# Nanobody mutations against Enterobacterales acyl carrier protein

This site on acyl carrier protein from Enterobacterales poses a mixed chemical problem: its largely helical surface sets leucine, isoleucine and alanine side chains among many glutamates. A binder has to cover the nonpolar patches while leaving the carboxylates with water or polar partners.

All structures and binding outcomes here are computed, and none has been checked by experiment.

Target sequence: MSHENIHARLKELVAEILEVDSAEIAEDALFKTEFGADSITGIEILAAIEAEFGIHLPESHIEKMTDMNSIYTMMQEISATQLEETGQ

Starting nanobody (VHH): QVQLVESGGGLVQAGGSLRLSCAASGFNIRILLMGWYRQAPGKEREFVAAIIAISGNTYYADSVKGRFTISRDNAKNTVYLQMNSLKPEDTAVYYCAVMALGYSPGGRISDYWGQGTQVTVSS

The predicted pose of the binder on its target:
Amino acid sequence: MSHENIHARLKELVAEILEVDSAEIAEDALFKTEFGADSITGIEILAAIEAEFGIHLPESHIEKMTDMNSIYTMMQEISATQLEETGQ
Amino acid sequence: QVQLVESGGGLVQAGGSLRLSCAASGFNIRILLMGWYRQAPGKEREFVAAIIAISGNTYYADSVKGRFTISRDNAKNTVYLQMNSLKPEDTAVYYCAVMALGYSPGGRISDYWGQGTQVTVSS
């Protein structure tokens, strides 16, 4: 999956969890302050990423589920070598 | 399509214990997260506990840590909430909730809720 496709899919999942349109999410917008995210939101995002990309994320990565920039940076760090195709 | 059936609520004295269960059925979706929320009269619904289906990692609200335990049967789509050292402040309707994702590429996130089960803790 290309980097653009990964970013777009991440944004779709986050938007669905936040219950907003993906176009409303600025890359640096904090989910808590801009969209009313609560304590479970980061857990929901982590669970969705693990299932969609077939990867395991350390529990500490919940604290990175604050905005799209942080999430995408995290995904780049675990890179294409750790990302599996959906459905496997 | 997805159905959640809750059980185990009731009346208990302070200091007592209850075990809630929630059986999830009706599937062509991946269950990602199962959890419990509660709503006391006149208050907003609040998160209680959650378990990530694949990893089994568990998460708790501060108000219940050390007293409540969420668990999942590995062979079933059933989640449990063991509630120990119950306090009158734990009185609420407890809701089972499931977050799921469709199997197809581009699958959507869906949230499912149970009907709620009343837990009443008396002094």

Numbering is sequential along each chain and follows no antibody scheme. Each variant is compared with the parent sequence, the best design up to that point.

## Ala50→Val and Met99→Tyr

Binder Ala50 in CDR2 grazes target Ile40, while Met99 in CDR3 rests against target Ile17 and Glu44. With both mutations, predicted binding is reduced, and the parent sequence stays. No reliable pose emerges. Both replacements are bulkier and may crowd the interface, but their effects cannot be separated.

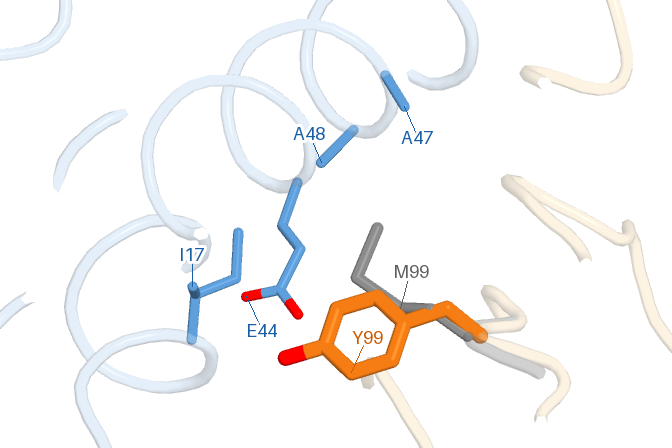
Met99→Tyr near target Ile17, Glu44, Ala47 and Ala48, with the old side chain gray, the new one orange and target residues blue. Throughout, dashed lines are the polar contacts of just the one model drawn; the discussion ignores those that don't recur across predictions.

## Tyr59→His and Met99→Arg

In CDR2, Tyr59 lies against target Ile43, Glu59 and Ile62; Met99 meets target Ile17 and Glu44. This pair is predicted to be strongly deleterious and is dropped. The binder cannot be placed with confidence. Although arginine could pair with a glutamate, both mutations bring more polar groups to isoleucine contacts, which may cost hydrophobic packing.

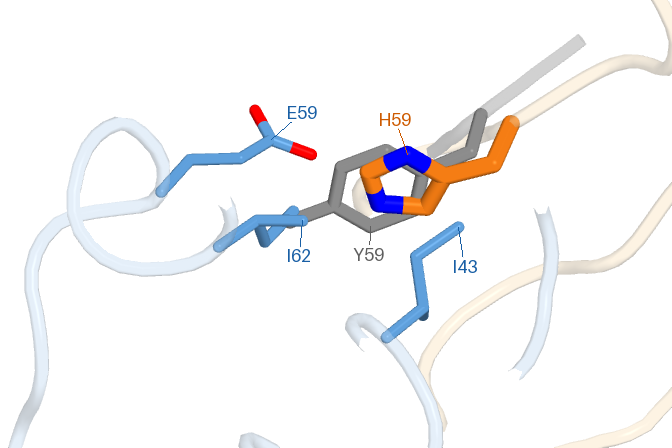
Tyr59→His beside target Ile43, Glu59 and Ile62.

## Thr58→Glu and Ile109→Leu

Thr58 in CDR2 only brushes target Glu59. Ile109 in CDR3 covers target Leu13, Glu16 and Ile17, and its backbone hydrogen-bonds to that glutamate. Predicted binding is essentially unchanged, so the parent sequence is retained.

Glu58 has no lasting target contact. Leu109 preserves the packing and hydrogen bond and also reaches target Ala48, suggesting that an aliphatic side chain of the same size can do the same job.

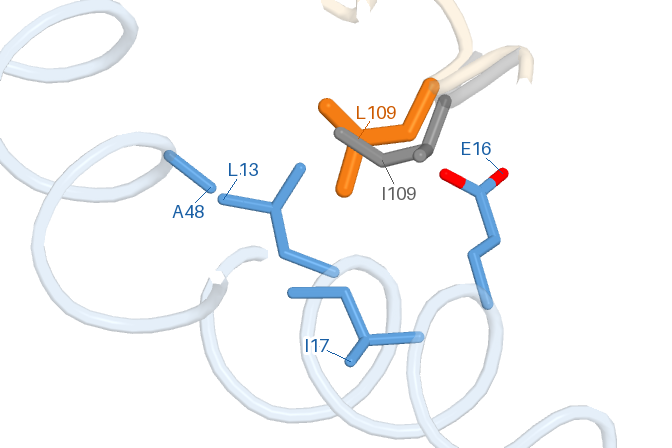
Ile109→Leu among target Leu13, Glu16, Ile17 and Ala48.

## Leu32→Phe and Ser55→His

Leu32 in CDR1 sits on target Ala47, Ala48 and Ala51, whereas Ser55 in CDR2 has no consistent partner. The combination is predicted to be beneficial and becomes the parent sequence.

Phe32 covers the same alanines, whose small side chains leave room for a ring. His55 hydrogen-bonds to target Glu50 and leans on target His56. Elsewhere, binder Leu101 gains contact with target Ala51, binder Leu33 loses target Ile43, and binder Asp111 is no longer near the like charge of target Glu44. The added contacts and eased repulsion may account for the gain, but neither mutation can take sole credit.

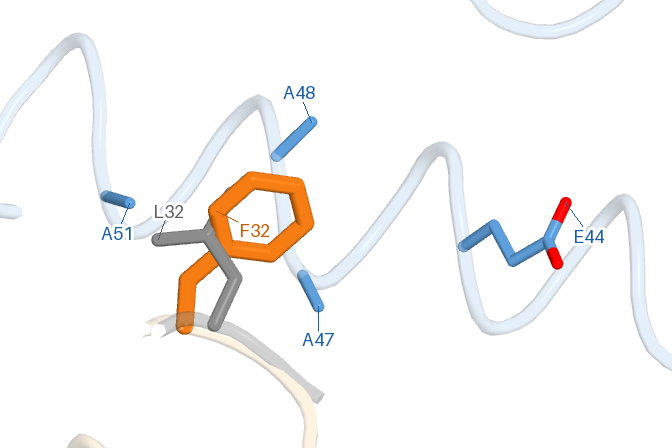
Leu32→Phe with target Glu44, Ala47, Ala48 and Ala51.

## Phe32→Tyr and Ile109→Pro

Phe32 covers the target's alanine patch, and Ile109 supplies both nonpolar packing and a backbone hydrogen bond to target Glu16. Together the mutations are expected to hurt badly, and neither is kept. There is no dependable pose to inspect. Proline lacks an amide hydrogen and could break that bond, while the tyrosine hydroxyl may be poorly satisfied over alanines.

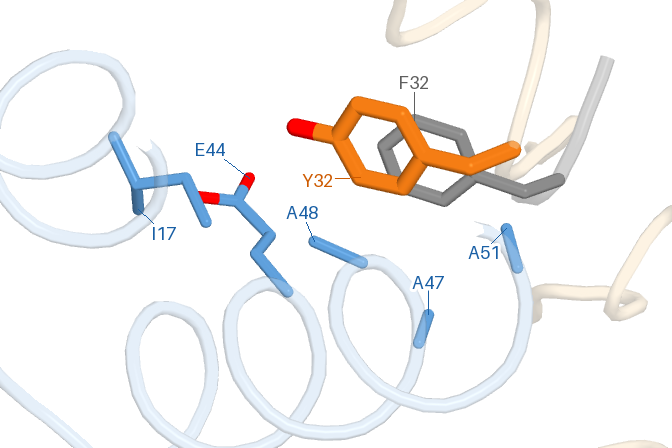
Phe32→Tyr near target Ile17, Glu44, Ala47, Ala48 and Ala51.

## Gly107→Ala

The backbone of Gly107 in CDR3 hydrogen-bonds to target Arg9. Adding a single methyl group is predicted to be highly damaging, so glycine stays. The variant's placement is uncertain. Plausibly, the loop needs a close approach or backbone angles that glycine allows and alanine does not.

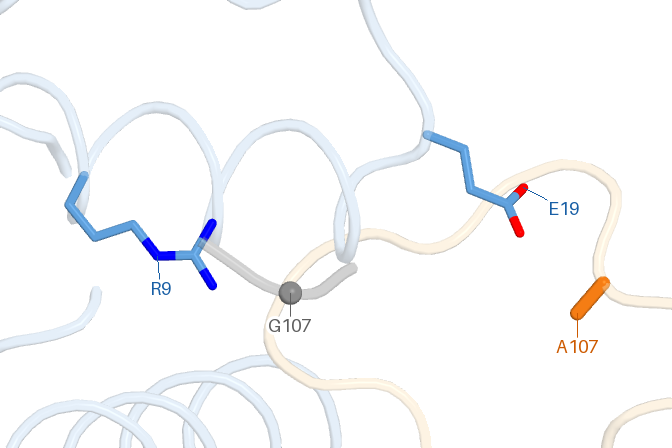
Gly107→Ala overlaid on the parent pose, with target Arg9 and Glu19.

## Tyr59→Arg and Ile109→Val

Tyr59 contacts target Ile43, Glu59 and Ile62, and Ile109 contacts target Leu13, Glu16 and Ile17. Predicted binding is sharply reduced, and the parent sequence stands. No trustworthy complex results. Arginine may be a poor substitute for an aromatic face against isoleucines, and the shorter valine may leave a gap; either could be responsible.

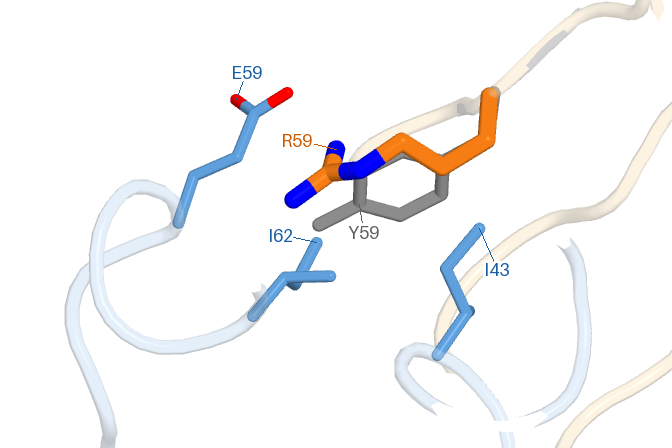
Tyr59→Arg overlaid on the parent pose, with target Ile43, Glu59 and Ile62.

## Gly106→Thr

Gly106 in CDR3 makes only glancing contact with target Arg9. Threonine here is predicted to be deleterious and is not adopted. The binder takes a different pose, in which Thr106 has no stable target contact. A change in the loop's preferred shape is one possible cause.

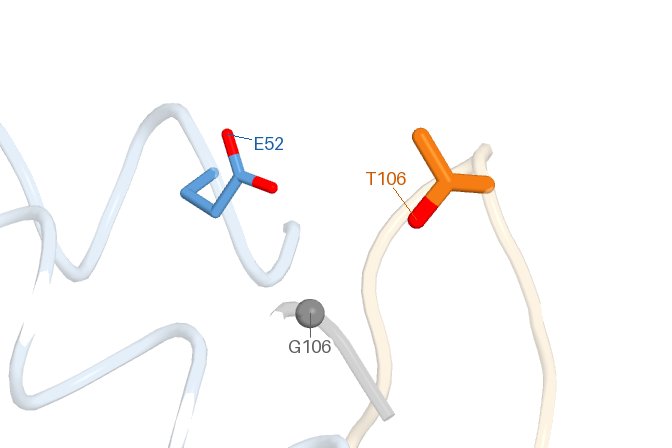
Gly106→Thr with target Glu52, the parent binder overlaid on the variant's pose.

## Gly106→Glu

The same glycine, at the fringe of target Arg9, now becomes an acid. This mutation is expected to hurt, and the parent sequence is kept. The pose again differs, and Glu106 forms no persistent contact, even with that arginine. Altered loop shape or repulsion from the acidic target could contribute.

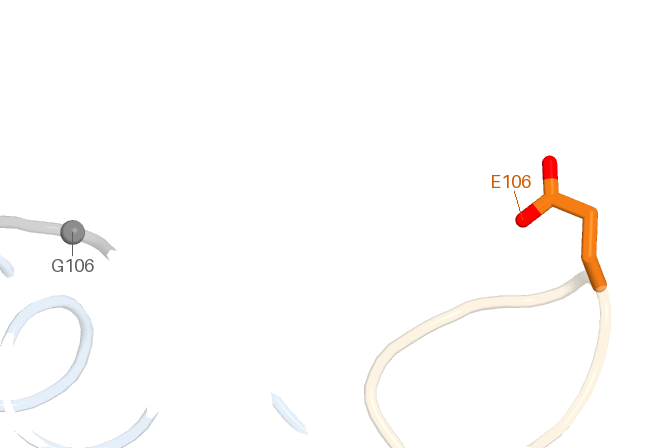
Gly106→Glu, the parent binder overlaid on the variant's pose, with no target residue close enough to draw.

## Leu101→Asp

Leu101 in CDR3 nestles against target Ala51 and Glu52. With aspartate, predicted binding is greatly reduced, so leucine remains. No pose is well defined, but the likely penalty is twofold: nonpolar contact is removed, and a negative charge arrives beside a target glutamate.

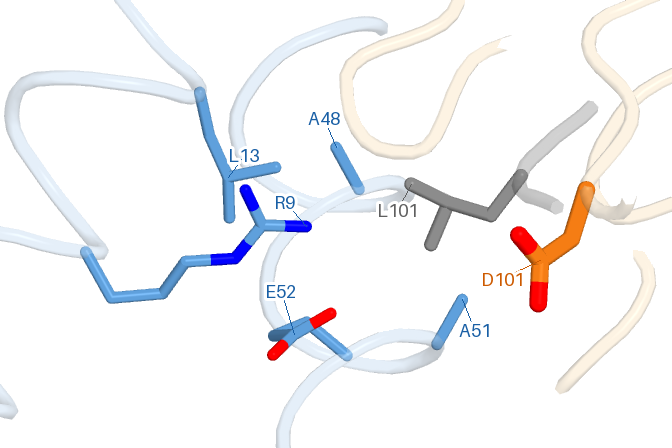
Leu101→Asp overlaid on the parent pose, with target Arg9, Leu13, Ala48, Ala51 and Glu52.

## Gly106→Tyr

An aromatic side chain replaces Gly106, which skims target Arg9. The mutation is predicted to be severely damaging and is discarded. The ring may be hard to accommodate, although without a credible pose there are no contacts to confirm this.

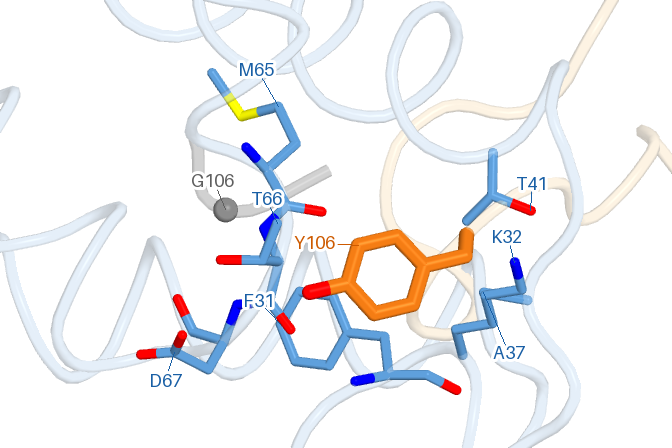
Gly106→Tyr overlaid on the parent pose, with target residues including Phe31, Lys32, Ala37 and Met65.

## Ile54→Arg

In the parent sequence, Ile54 of CDR2 rests on target Glu50. Predicted binding is improved by arginine, which is carried forward.

Arg54 hydrogen-bonds to the backbone of target Glu50, and binder framework residue Tyr37 gains a hydrogen bond to target Glu44. A long hydrogen-bond donor probably suits this spot because carbonyl oxygens are accessible near the end of a helix. Its positive charge may also complement the acidic surface, though no salt bridge appears.

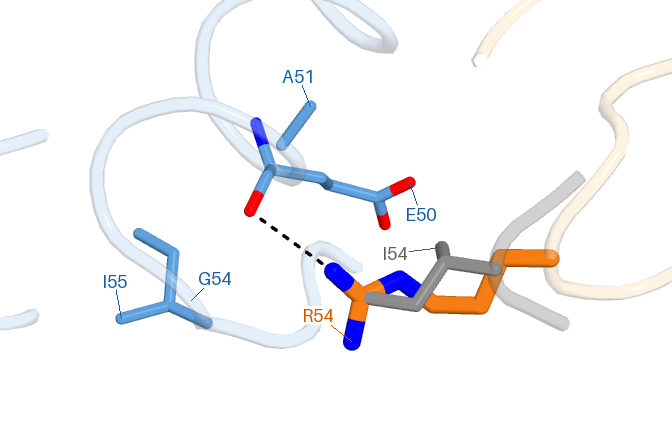
Ile54→Arg beside target Glu50, Ala51, Gly54 and Ile55.

## Ile29→Glu and Tyr103→Arg

Neither Ile29 in CDR1 nor Tyr103 in CDR3 consistently touches the target. The pair is predicted to be advantageous, and both mutations enter the parent sequence. The new residues also lack stable target partners, so direct contacts do not explain the gain.

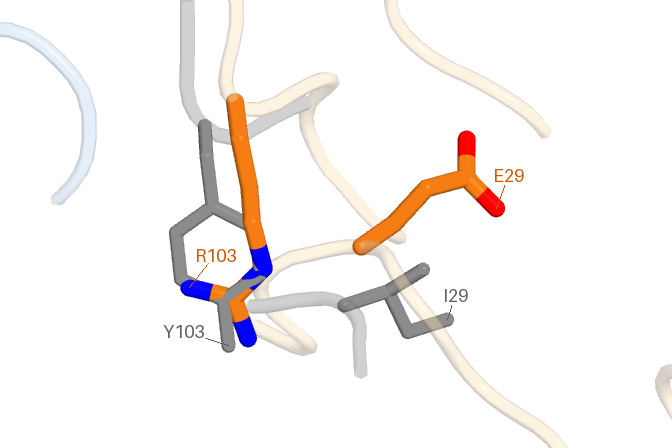
Ile29→Glu and Tyr103→Arg, with no target residue close enough to draw.

## Phe32→Ile and Gly106→Leu

Phe32 spans target Ala47, Ala48 and Ala51, while Gly106 lightly touches target Arg9. This variant is predicted to be neutral and is not carried forward.

Ile32 still covers target Ala48 and Ala51, suggesting that the patch needs nonpolar bulk more than aromaticity. Leu106 keeps the faint contact with target Arg9. Glycine is therefore not essential at position 106, at least in this background, and the contacts leave open why leucine fares differently from the earlier replacements.

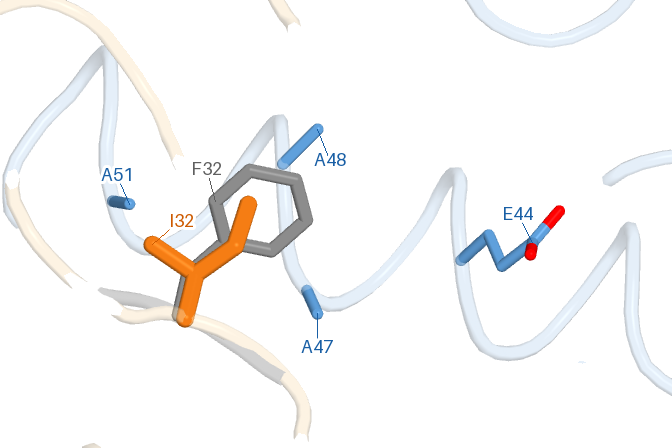
Phe32→Ile with target Glu44, Ala47, Ala48 and Ala51.

## His55→Ser and Leu101→Gln

His55 hydrogen-bonds to target Glu50, and Leu101 lies against target Ala51 and Glu52. Replacing both is expected to hurt considerably, and the parent sequence holds.

Ser55 scarcely reaches target Glu50 and His56, while Gln101 trades packing for a hydrogen bond to target Glu52. Binder Leu33 picks up target Ala47, but binder Arg108 loses its packing and salt bridge with target Glu16. The new contacts apparently cannot offset losses spread over two loops.

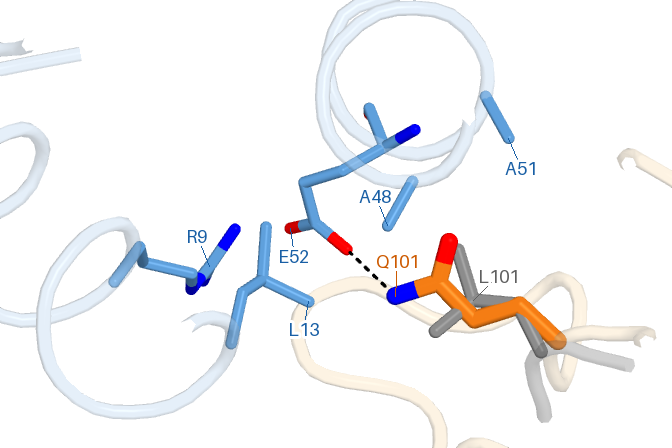
Leu101→Gln near target Arg9, Leu13, Ala48, Ala51 and Glu52.

## Tyr59→Arg and Leu101→His

Tyr59 covers target Ile43, Glu59 and Ile62, and Leu101 meets target Ala51 and Glu52. The two mutations are predicted to be strongly deleterious and are left out. The binding geometry is unresolved. As in earlier variants at these positions, greater polarity may undermine hydrophobic contact, though no variant tests position 59 alone.

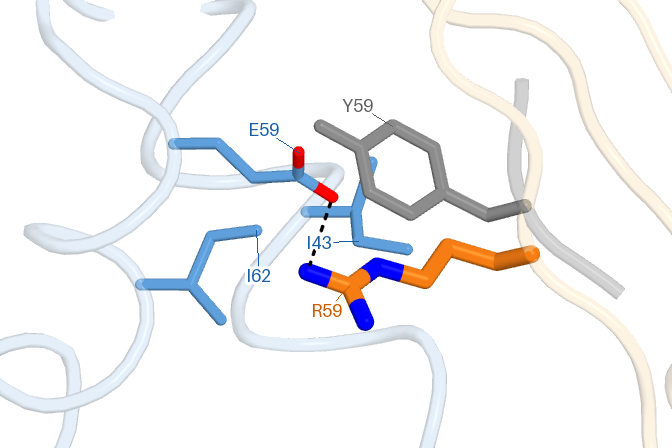
Tyr59→Arg beside target Ile43, Glu59 and Ile62.

## The resulting design and the target's preferences

The best design carries Ile29→Glu, Leu32→Phe, Ile54→Arg, Ser55→His and Tyr103→Arg. Its predicted binding is greatly improved over the start, and its interface is modelled with moderate confidence.

Final sequence: QVQLVESGGGLVQAGGSLRLSCAASGFNERIFLMGWYRQAPGKEREFVAAIIARHGNTYYADSVKGRFTISRDNAKNTVYLQMNSLKPEDTAVYYCAVMALGRSPGGRISDYWGQGTQVTVSS

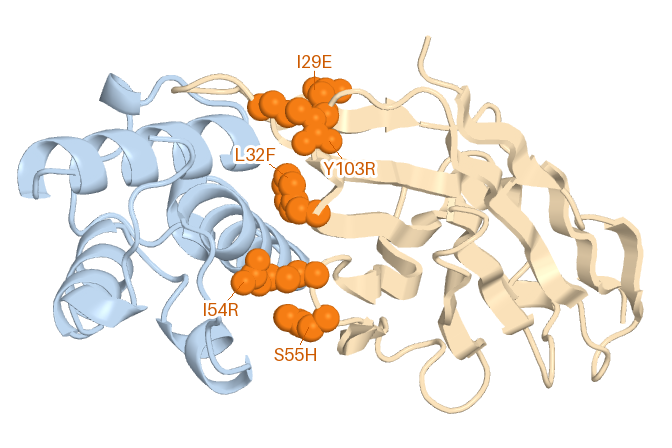
The final complex, with the target pale blue, the binder pale orange and side chains that differ from the start as orange spheres.

The predictions favor a hydrophobic core of binder contacts: phenylalanine or a large aliphatic residue at 32 over the target's alanines, Leu101 against target Ala51 and Glu52, and isoleucine or leucine at 109 against target Leu13 and Ile17. Binder Tyr59 covers target Ile43 and Ile62, with further packing from binder Phe47 and Ile52, two positions that no variant probes.

Around this core, they favor hydrogen-bond donors and positive charge. Binder His55 pairs with target Glu50, Tyr37 with target Glu44, and Arg108 with target Glu16. Binder Arg30 bonds to the target backbone at Ala51, and in the final model Arg54 does so at Ile55. The binder's own backbone engages target Arg9 through Gly107 and target Glu16 through Ile109.

The predictions argue against alanine at binder position 107, aspartate at 101, and threonine, glutamate or tyrosine at 106. Paired mutations also cast doubt on other polar residues at 101, proline or valine at 109, and replacements for Tyr59 or Met99. On this acidic target, they favor adding positive charge at the margins while keeping the hydrophobic contacts intact.